# Side-chain substitutions in a minibinder for a haloacid dehalogenase

A phenylalanine near the C-terminus of the target offered an aromatic ring to pack against, in a site that otherwise mixed leucines with polar and charged residues. The target was 2-haloalkanoic acid dehalogenase from Thermodesulfobacteriales, and its partner was an 85-residue helical minibinder. Every structure and binding effect described here was predicted by computation, not measured.

Target sequence: MFKAIIFDAEGTLFHIRPSVGAIYAEVLRLFGREVPASELEARFRKLWPEIRKELTLFGKEECLEFWRKAFFETVSPWLDGLPEDETFRRAYEYFASPKAFVPAKGFPEVLSLLKKSGVKTAILSNWDERLHRLLSALGLKQAFDAIFTACELGVGKPDPEAFHLACEALGVRPEEALMIGNDPKEDYEGALRAGLQALLYRGEDLRTLLKKFLPEVQDGTL

Starting binder: MTEYEEFLEFMKEELEIHLEYFKDEITEKDKALLYEINDALESAGLPYSQFSLVFFRALNAYVSGKLTEEVAEAFLEEIEELANQ

Here is the predicted structure of the unmutated complex.
Amino acid sequence: MFKAIIFDAEGTLFHIRPSVGAIYAEVLRLFGREVPASELEARFRKLWPEIRKELTLFGKEECLEFWRKAFFETVSPWLDGLPEDETFRRAYEYFASPKAFVPAKGFPEVLSLLKKSGVKTAILSNWDERLHRLLSALGLKQAFDAIFTACELGVGKPDPEAFHLACEALGVRPEEALMIGNDPKEDYEGALRAGLQALLYRGEDLRTLLKKFLPEVQDGTL
Amino acid sequence: MTEYEEFLEFMKEELEIHLEYFKDEITEKDKALLYEINDALESAGLPYSQFSLVFFRALNAYVSGKLTEEVAEAFLEEIEELANQ
């Protein structure tokens, strides 16, 4: 049996709600700018594939500047006359709160199943410090043995170093850890190349998915 | 169906997901080697953890560019040895 499971965060344990575009529209509305959420979402989806390629260095200031750029490129058509730094900070802070997210099927309940099985758990995310604040607000920070963000580590997925640092902190060898995430390149392929076991998460109920590896813990007392 | 049989089906589906992800890169020869290793695993009756370790080591051998007929034979020999423990 594997000794540890490492989870991706957004797209695996929880999902943005309602959407990035809707959240940006709500922020702009607070500053007196009315924009249809669908327009912002369409623009975000159009721009995001190229914007995400620019995140090649990790660190506190590099990550903050990346998210600032992603925000401004998406909202720039509607930003004229608004206080740019304050508008960005409001959007940045929105994603640190539970209201921006909905839990994945079987989360957080799966954590009890894994704890009962003696399996260590961690998060490895290409996100930033907001993850810690979100998990604290959800009452879930202590439910994981470790929480890693690329912006705090200075390295991110799919770099093998990111996975190896997580394994070292958990006290397990790479082959003893299972990575679960929804990004085929960053999570699945990245973990395989780093010598971990890997499952590509496709939206399954996390309890059902992981019980296949933990047959001794299938009674209803969990 | 037994829980072990469900596990075998689940792992076969994971192999198919892997092959689909690499479909534009993987050769028919490498695909056949991975199927052969998985077939051997399915027949060996190994504990879940031993199955998983060999399975993902074989996938890693592919993604690292190290999967050859000689390496695949080494996997098959290892599976047979584990089955006899």

The binder faced the target with helices 1 and 3. Each candidate carried substitutions made on the template, meaning the best binder up to that point, and was compared with it.

## Candidate 1: E14Y and S49W

Under E14Y and S49W, predicted affinity went down sharply. In the template, Glu14 on helix 1 had rested against target Leu199, and Ser49 on helix 3 had hydrogen-bonded to the backbone of target Met1. With both enlarged to aromatics, the binder could not be placed reliably. Crowding was a plausible cause, but neither substitution could be singled out.

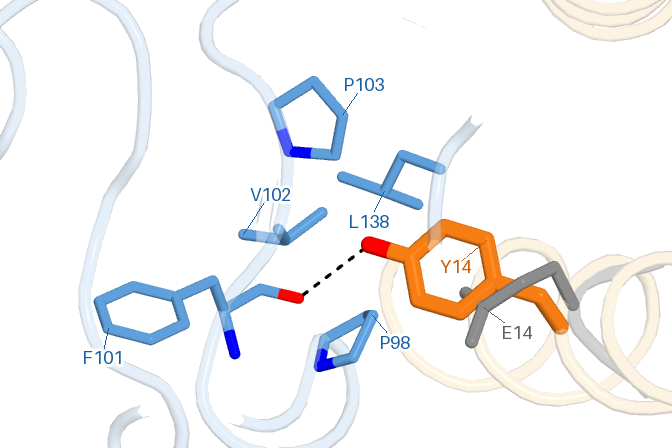
E14Y near target Pro98, Phe101 and Pro103, with the old binder overlaid on the new pose, the old side chain gray, the new one orange and target residues blue. Each close-up shows one of several predicted models, with close polar atoms joined by dashes; the text follows the consensus of the predictions, so the two can differ.

## Candidate 2: F56Y and V63E

For F56Y with V63E, modelled binding deteriorated greatly relative to the template. On binder helix 3, Phe56 had lain against target Gln197 and Ala198, and Val63 against target Leu192 and Arg193. No dependable pose emerged afterwards. Both substitutions put polar groups at packing positions, where shedding water may have been costly.

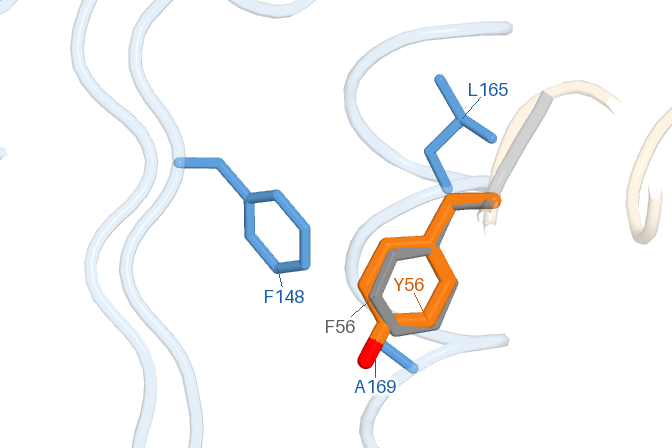
F56Y near target Phe148, Leu165 and Ala169, with the old binder overlaid on the new pose.

## Candidate 3: Y48D

With Y48D, affinity was expected to decrease steeply. Binder Tyr48 on helix 3 had only grazed target Lys212, and aspartate did little more, brushing Lys212 and Gln218. These light contacts did not explain the drop. Farther along, binder Leu53 lost target Glu175 and binder Val63 lost its backbone hydrogen bond to target Arg193, suggesting that the helix sat differently.

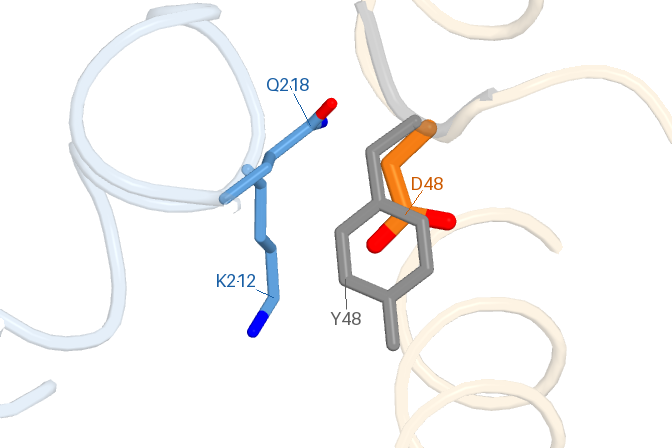
Y48D near target Lys212 and Gln218, with the old binder overlaid on the new pose.

## Candidate 4: E42Q and S64T

Under E42Q and S64T, computed affinity went up, and this candidate became the template. Binder position 42 on helix 2 made no lasting target contact before or after. On helix 3, Thr64 just reached target Arg193, where serine had made no stable contact, and binder Phe56 gained target Leu192. Snugger packing or the removal of a negative charge might have helped; the two substitutions were never separated.

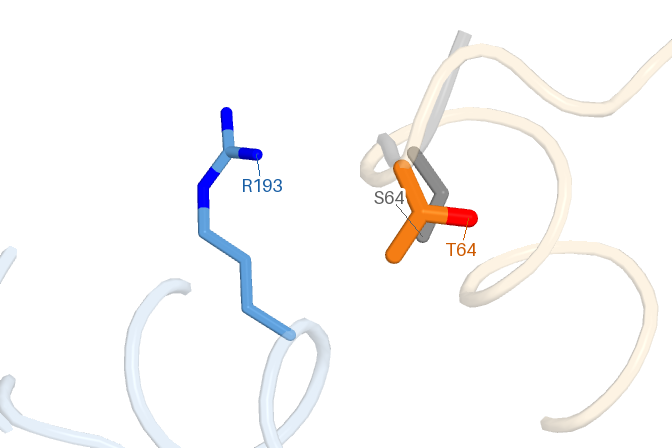
S64T beside target Arg193.

## Candidate 5: V63L

For V63L, predicted binding deteriorated markedly. Like valine, binder Leu63 lay against target Leu192 and Arg193 and kept the backbone hydrogen bond to Arg193. However, binder Leu59, one helical turn away, lost target Leu192. The longer side chain may have propped the helix away from the surface, a risk even in a conservative substitution.

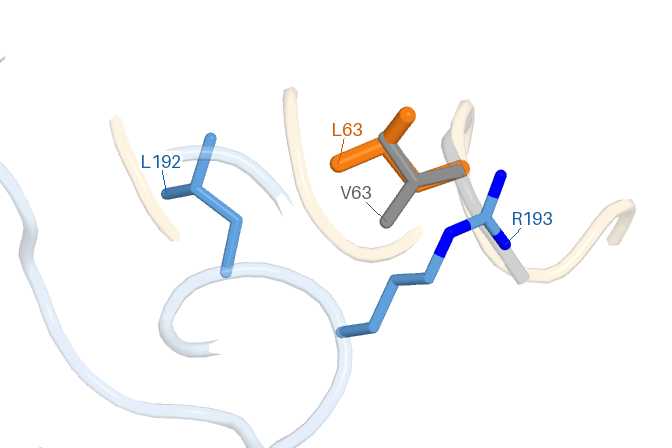
V63L beside target Leu192 and Arg193.

## Candidate 6: E14P

With E14P, affinity was predicted to decrease greatly. Binder Glu14 had packed against target Leu199, whereas proline only skimmed Leu199 and Tyr188, and binder His18 lost its hydrogen bond to target Tyr188. Proline lacks the backbone NH that helices rely on, so it probably distorted helix 1. A new salt bridge from binder Glu13 to target Arg202 did not compensate, and Glu13 also came near the like charge of target Glu204.

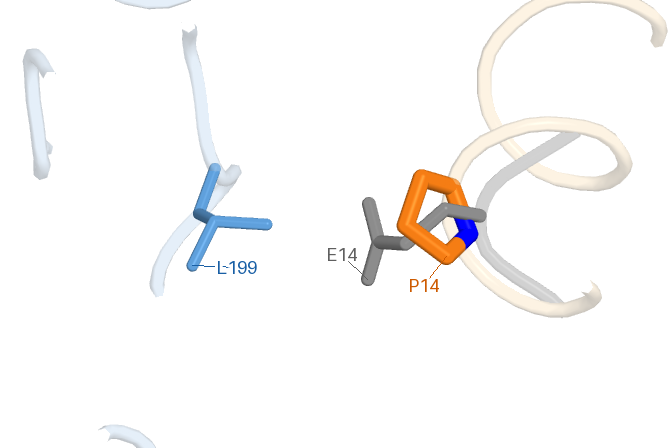
E14P beside target Leu199.

## Candidate 7: E14Y and H18V

Under E14Y and H18V, modelled affinity fell a long way. The pose shifted: binder position 14 left target Leu199 for Pro98, Pro103 and Leu138, hydrogen-bonding to the backbone of Phe101. Binder Val18, unable to make histidine's bond to target Tyr188, merely brushed Val102 and Pro103. Binder Phe7 also lost target Phe213. Either substitution could have unseated helix 1.

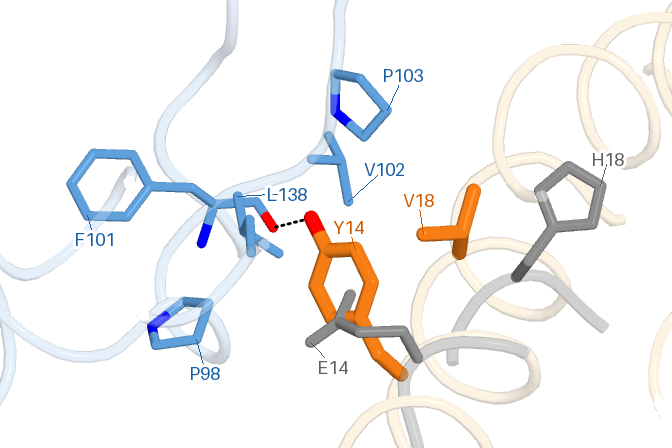
E14Y and H18V near target Phe101, Val102 and Pro103, with the old binder overlaid on the new pose.

## Candidate 8: Y21E

For Y21E, computed binding was far poorer than the template's. Binder Tyr21 on helix 1 had packed against target Pro184 and Glu189 and hydrogen-bonded to the latter. Glutamate kept only Pro184. Replacing a hydrogen-bond donor with a negative charge near Glu189 probably turned attraction into repulsion, outweighing a new salt bridge between binder Glu14 and target Arg202.

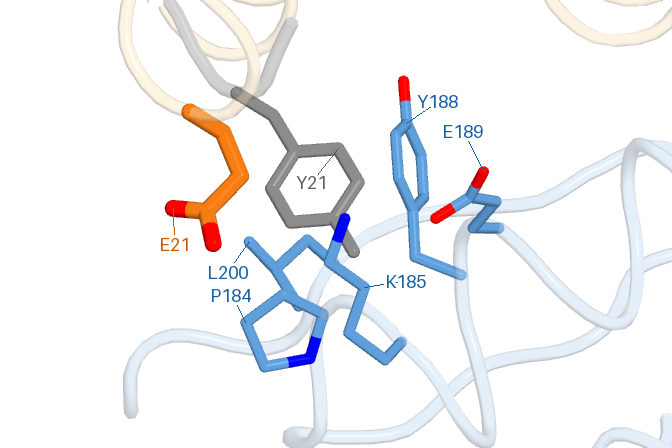
Y21E among target Pro184, Tyr188 and Glu189.

## Candidate 9: F56H

With F56H, affinity was expected to decrease. Binder Phe56 had covered target Leu192, Gln197 and Ala198. Histidine hydrogen-bonded to target Gln197 and the Ala198 backbone and touched Phe213, but gave up Leu192. Interface hydrogen bonds replace bonds to water, so their net gain may have been too small to repay the lost hydrophobic packing.

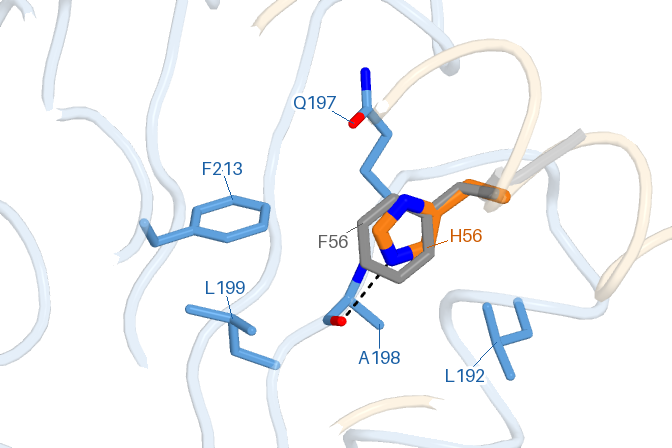
F56H among target Leu192, Gln197, Ala198 and Phe213.

## Candidate 10: F7S

Under F7S, predicted affinity dropped sharply. Binder Phe7 on helix 1 had leaned on target Phe213, while serine scarcely reached Lys212. Binder Phe10 and Met11 lost Phe213 as well. Removing one ring seemed to loosen the whole hydrophobic cluster around that target residue.

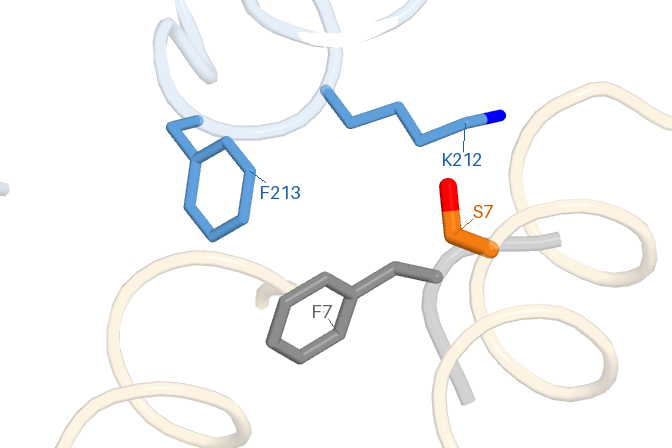
F7S beside target Lys212 and Phe213.

## Candidate 11: E14Q

For E14Q, modelled binding improved, and the substitution joined E42Q and S64T in the template. Binder Gln14 stayed against target Leu199. Elsewhere, binder Glu3, His18 and Tyr48 gained packing with target Pro215, Tyr188 and Glu216, respectively. A neutral amide was probably easier than a charge to hold against leucine, and it brought neither tyrosine's bulk nor proline's backbone strain.

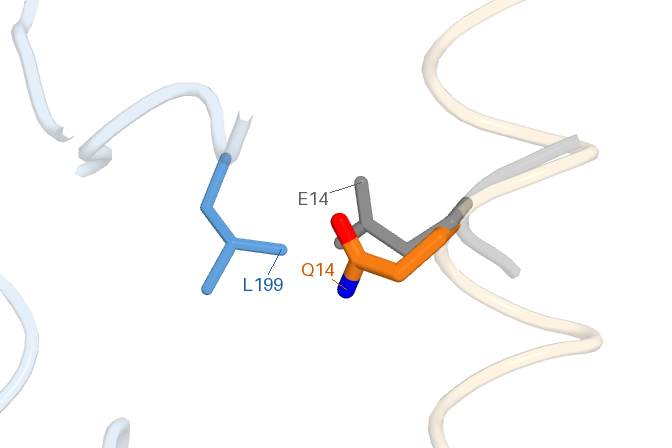
E14Q beside target Leu199.

## Candidate 12: I17K and Y48F

With I17K and Y48F, affinity was computed to decrease heavily. On binder helix 1, Lys17 traded isoleucine's packing against target Leu200 and Arg202 for a salt bridge to Glu204. Binder Phe48 kept tyrosine's contacts with target Pro215 and Glu216, but binder Ser52 lost its hydrogen bond to target Gln197 and its contact with Phe213. The salt bridge apparently could not offset these losses, though each substitution's share remained unknown.

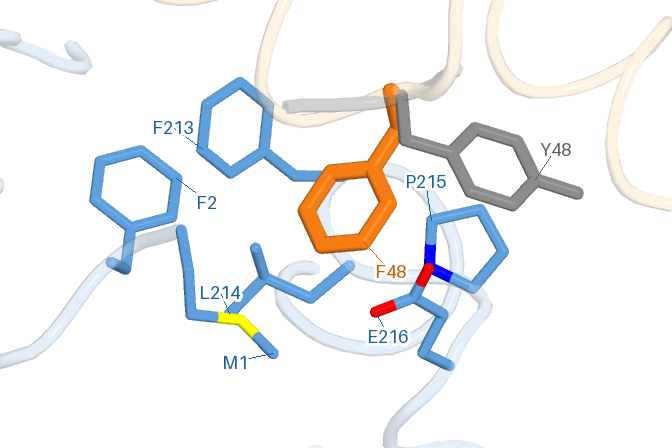
Y48F near target Phe213, Pro215 and Glu216.

## Candidate 13: M11F and F22M

Under M11F and F22M, predicted affinity held about steady, and the template was kept. On binder helix 1, position 11 still met target Phe213 and position 22 still met target Glu189, while binder Tyr21 gained target Tyr188. Both positions seemed to accept another large hydrophobic residue, although opposite effects could have cancelled.

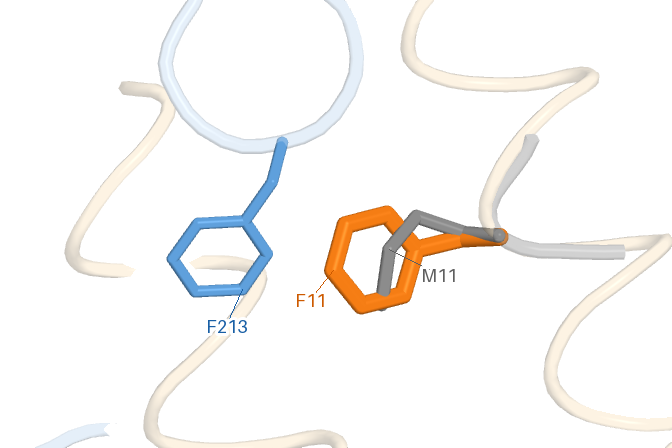
M11F beside target Phe213.

## Candidate 14: L53I and V63M

For L53I with V63M, computed binding deteriorated severely. On binder helix 3, Ile53 only grazed target Glu175, which leucine had packed against, and Gln197. Binder Met63 kept target Arg193 but exchanged Leu192 for Glu189. Binder Leu59 lost target Leu192, as it had under V63L, which hinted at a size limit at position 63 without excluding harm from L53I.

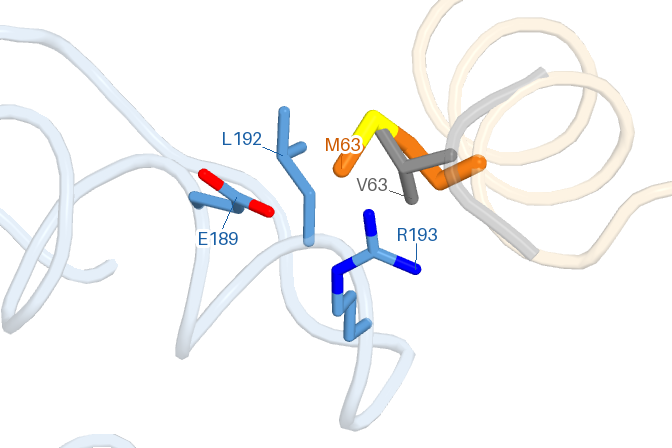
V63M among target Glu189, Leu192 and Arg193.

## Candidate 15: E3F and L59F

With E3F and L59F, affinity was expected to decrease greatly. At the start of binder helix 1, position 3 moved from target Pro215 to Gln218. On helix 3, Phe59 touched target Leu192 as leucine had. Binder His18 lost its packing against target Tyr188, but the contacts gave no clear reason for so large a fall.

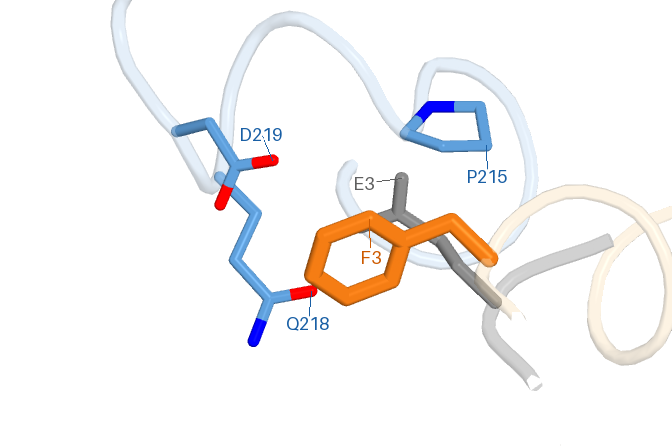
E3F near target Pro215, Gln218 and Asp219.

## Candidate 16: F10E

Under F10E, modelled affinity went down. Binder Phe10 on helix 1 had nestled among target Leu199, Leu209, Lys212 and Phe213. Glutamate kept Lys212 and Phe213 and formed a salt bridge with the lysine, but lost the leucines. Even with another bridge from binder Glu13 to target Arg202, charge pairing seemed an inadequate replacement for the ring's hydrophobic packing.

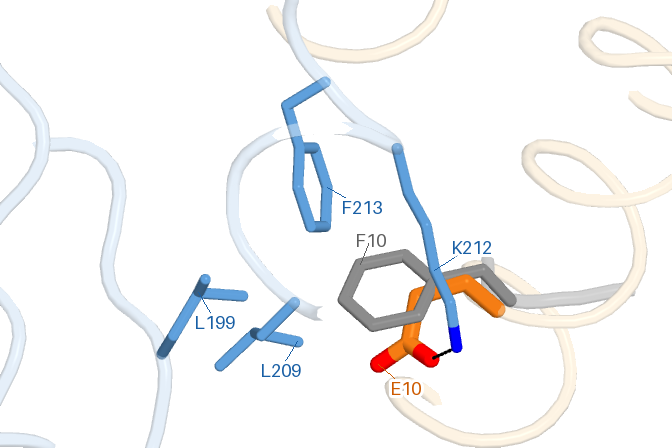
F10E among target Leu199, Leu209, Lys212 and Phe213.

## The best design and what the target favored

Candidate 11, carrying E14Q, E42Q and S64T, was the best overall and was predicted to bind far better than the start, with a confidently modelled interface.

Final binder: MTEYEEFLEFMKEQLEIHLEYFKDEITEKDKALLYEINDALQSAGLPYSQFSLVFFRALNAYVTGKLTEEVAEAFLEEIEELANQ

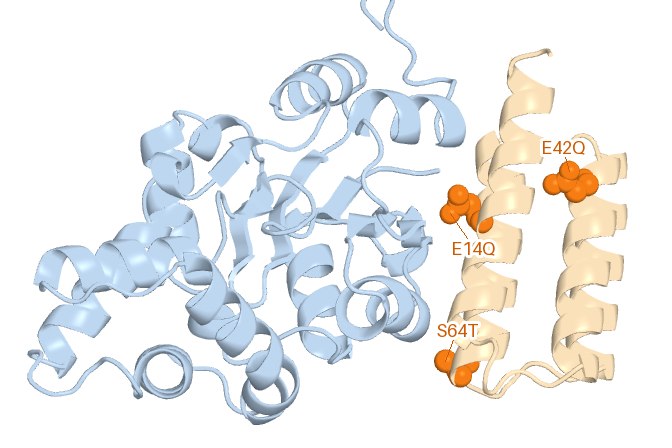
The whole final complex, with the target pale blue, the binder pale orange and side chains that differ from the start as orange spheres.

On binder helix 1, the predictions favored phenylalanines at positions 7 and 10 and a large hydrophobic residue at 11, all gathered around target Phe213. They preferred neutral glutamine at 14 against target Leu199 and tyrosine at 21 to hydrogen-bond with target Glu189. Binder Ile17 and His18 seemed worth keeping, though each was changed only alongside another residue.

On helix 3, they favored tyrosine at 48, phenylalanine at 56 and compact valine at 63. Binder Phe56, Leu59 and Val63 surrounded target Leu192, while binder Asn60, never varied, hydrogen-bonded to its backbone. Binder Gln42 and Thr64 were supported only as a pair.

The predictions disfavored acidic residues at binder positions 10, 21 and 48, a small polar residue at 7, proline at 14 and longer side chains at 63. Both candidates with tyrosine at 14 also fared badly. Overall, they favored preserving close hydrophobic packing over trading it for new hydrogen bonds or salt bridges.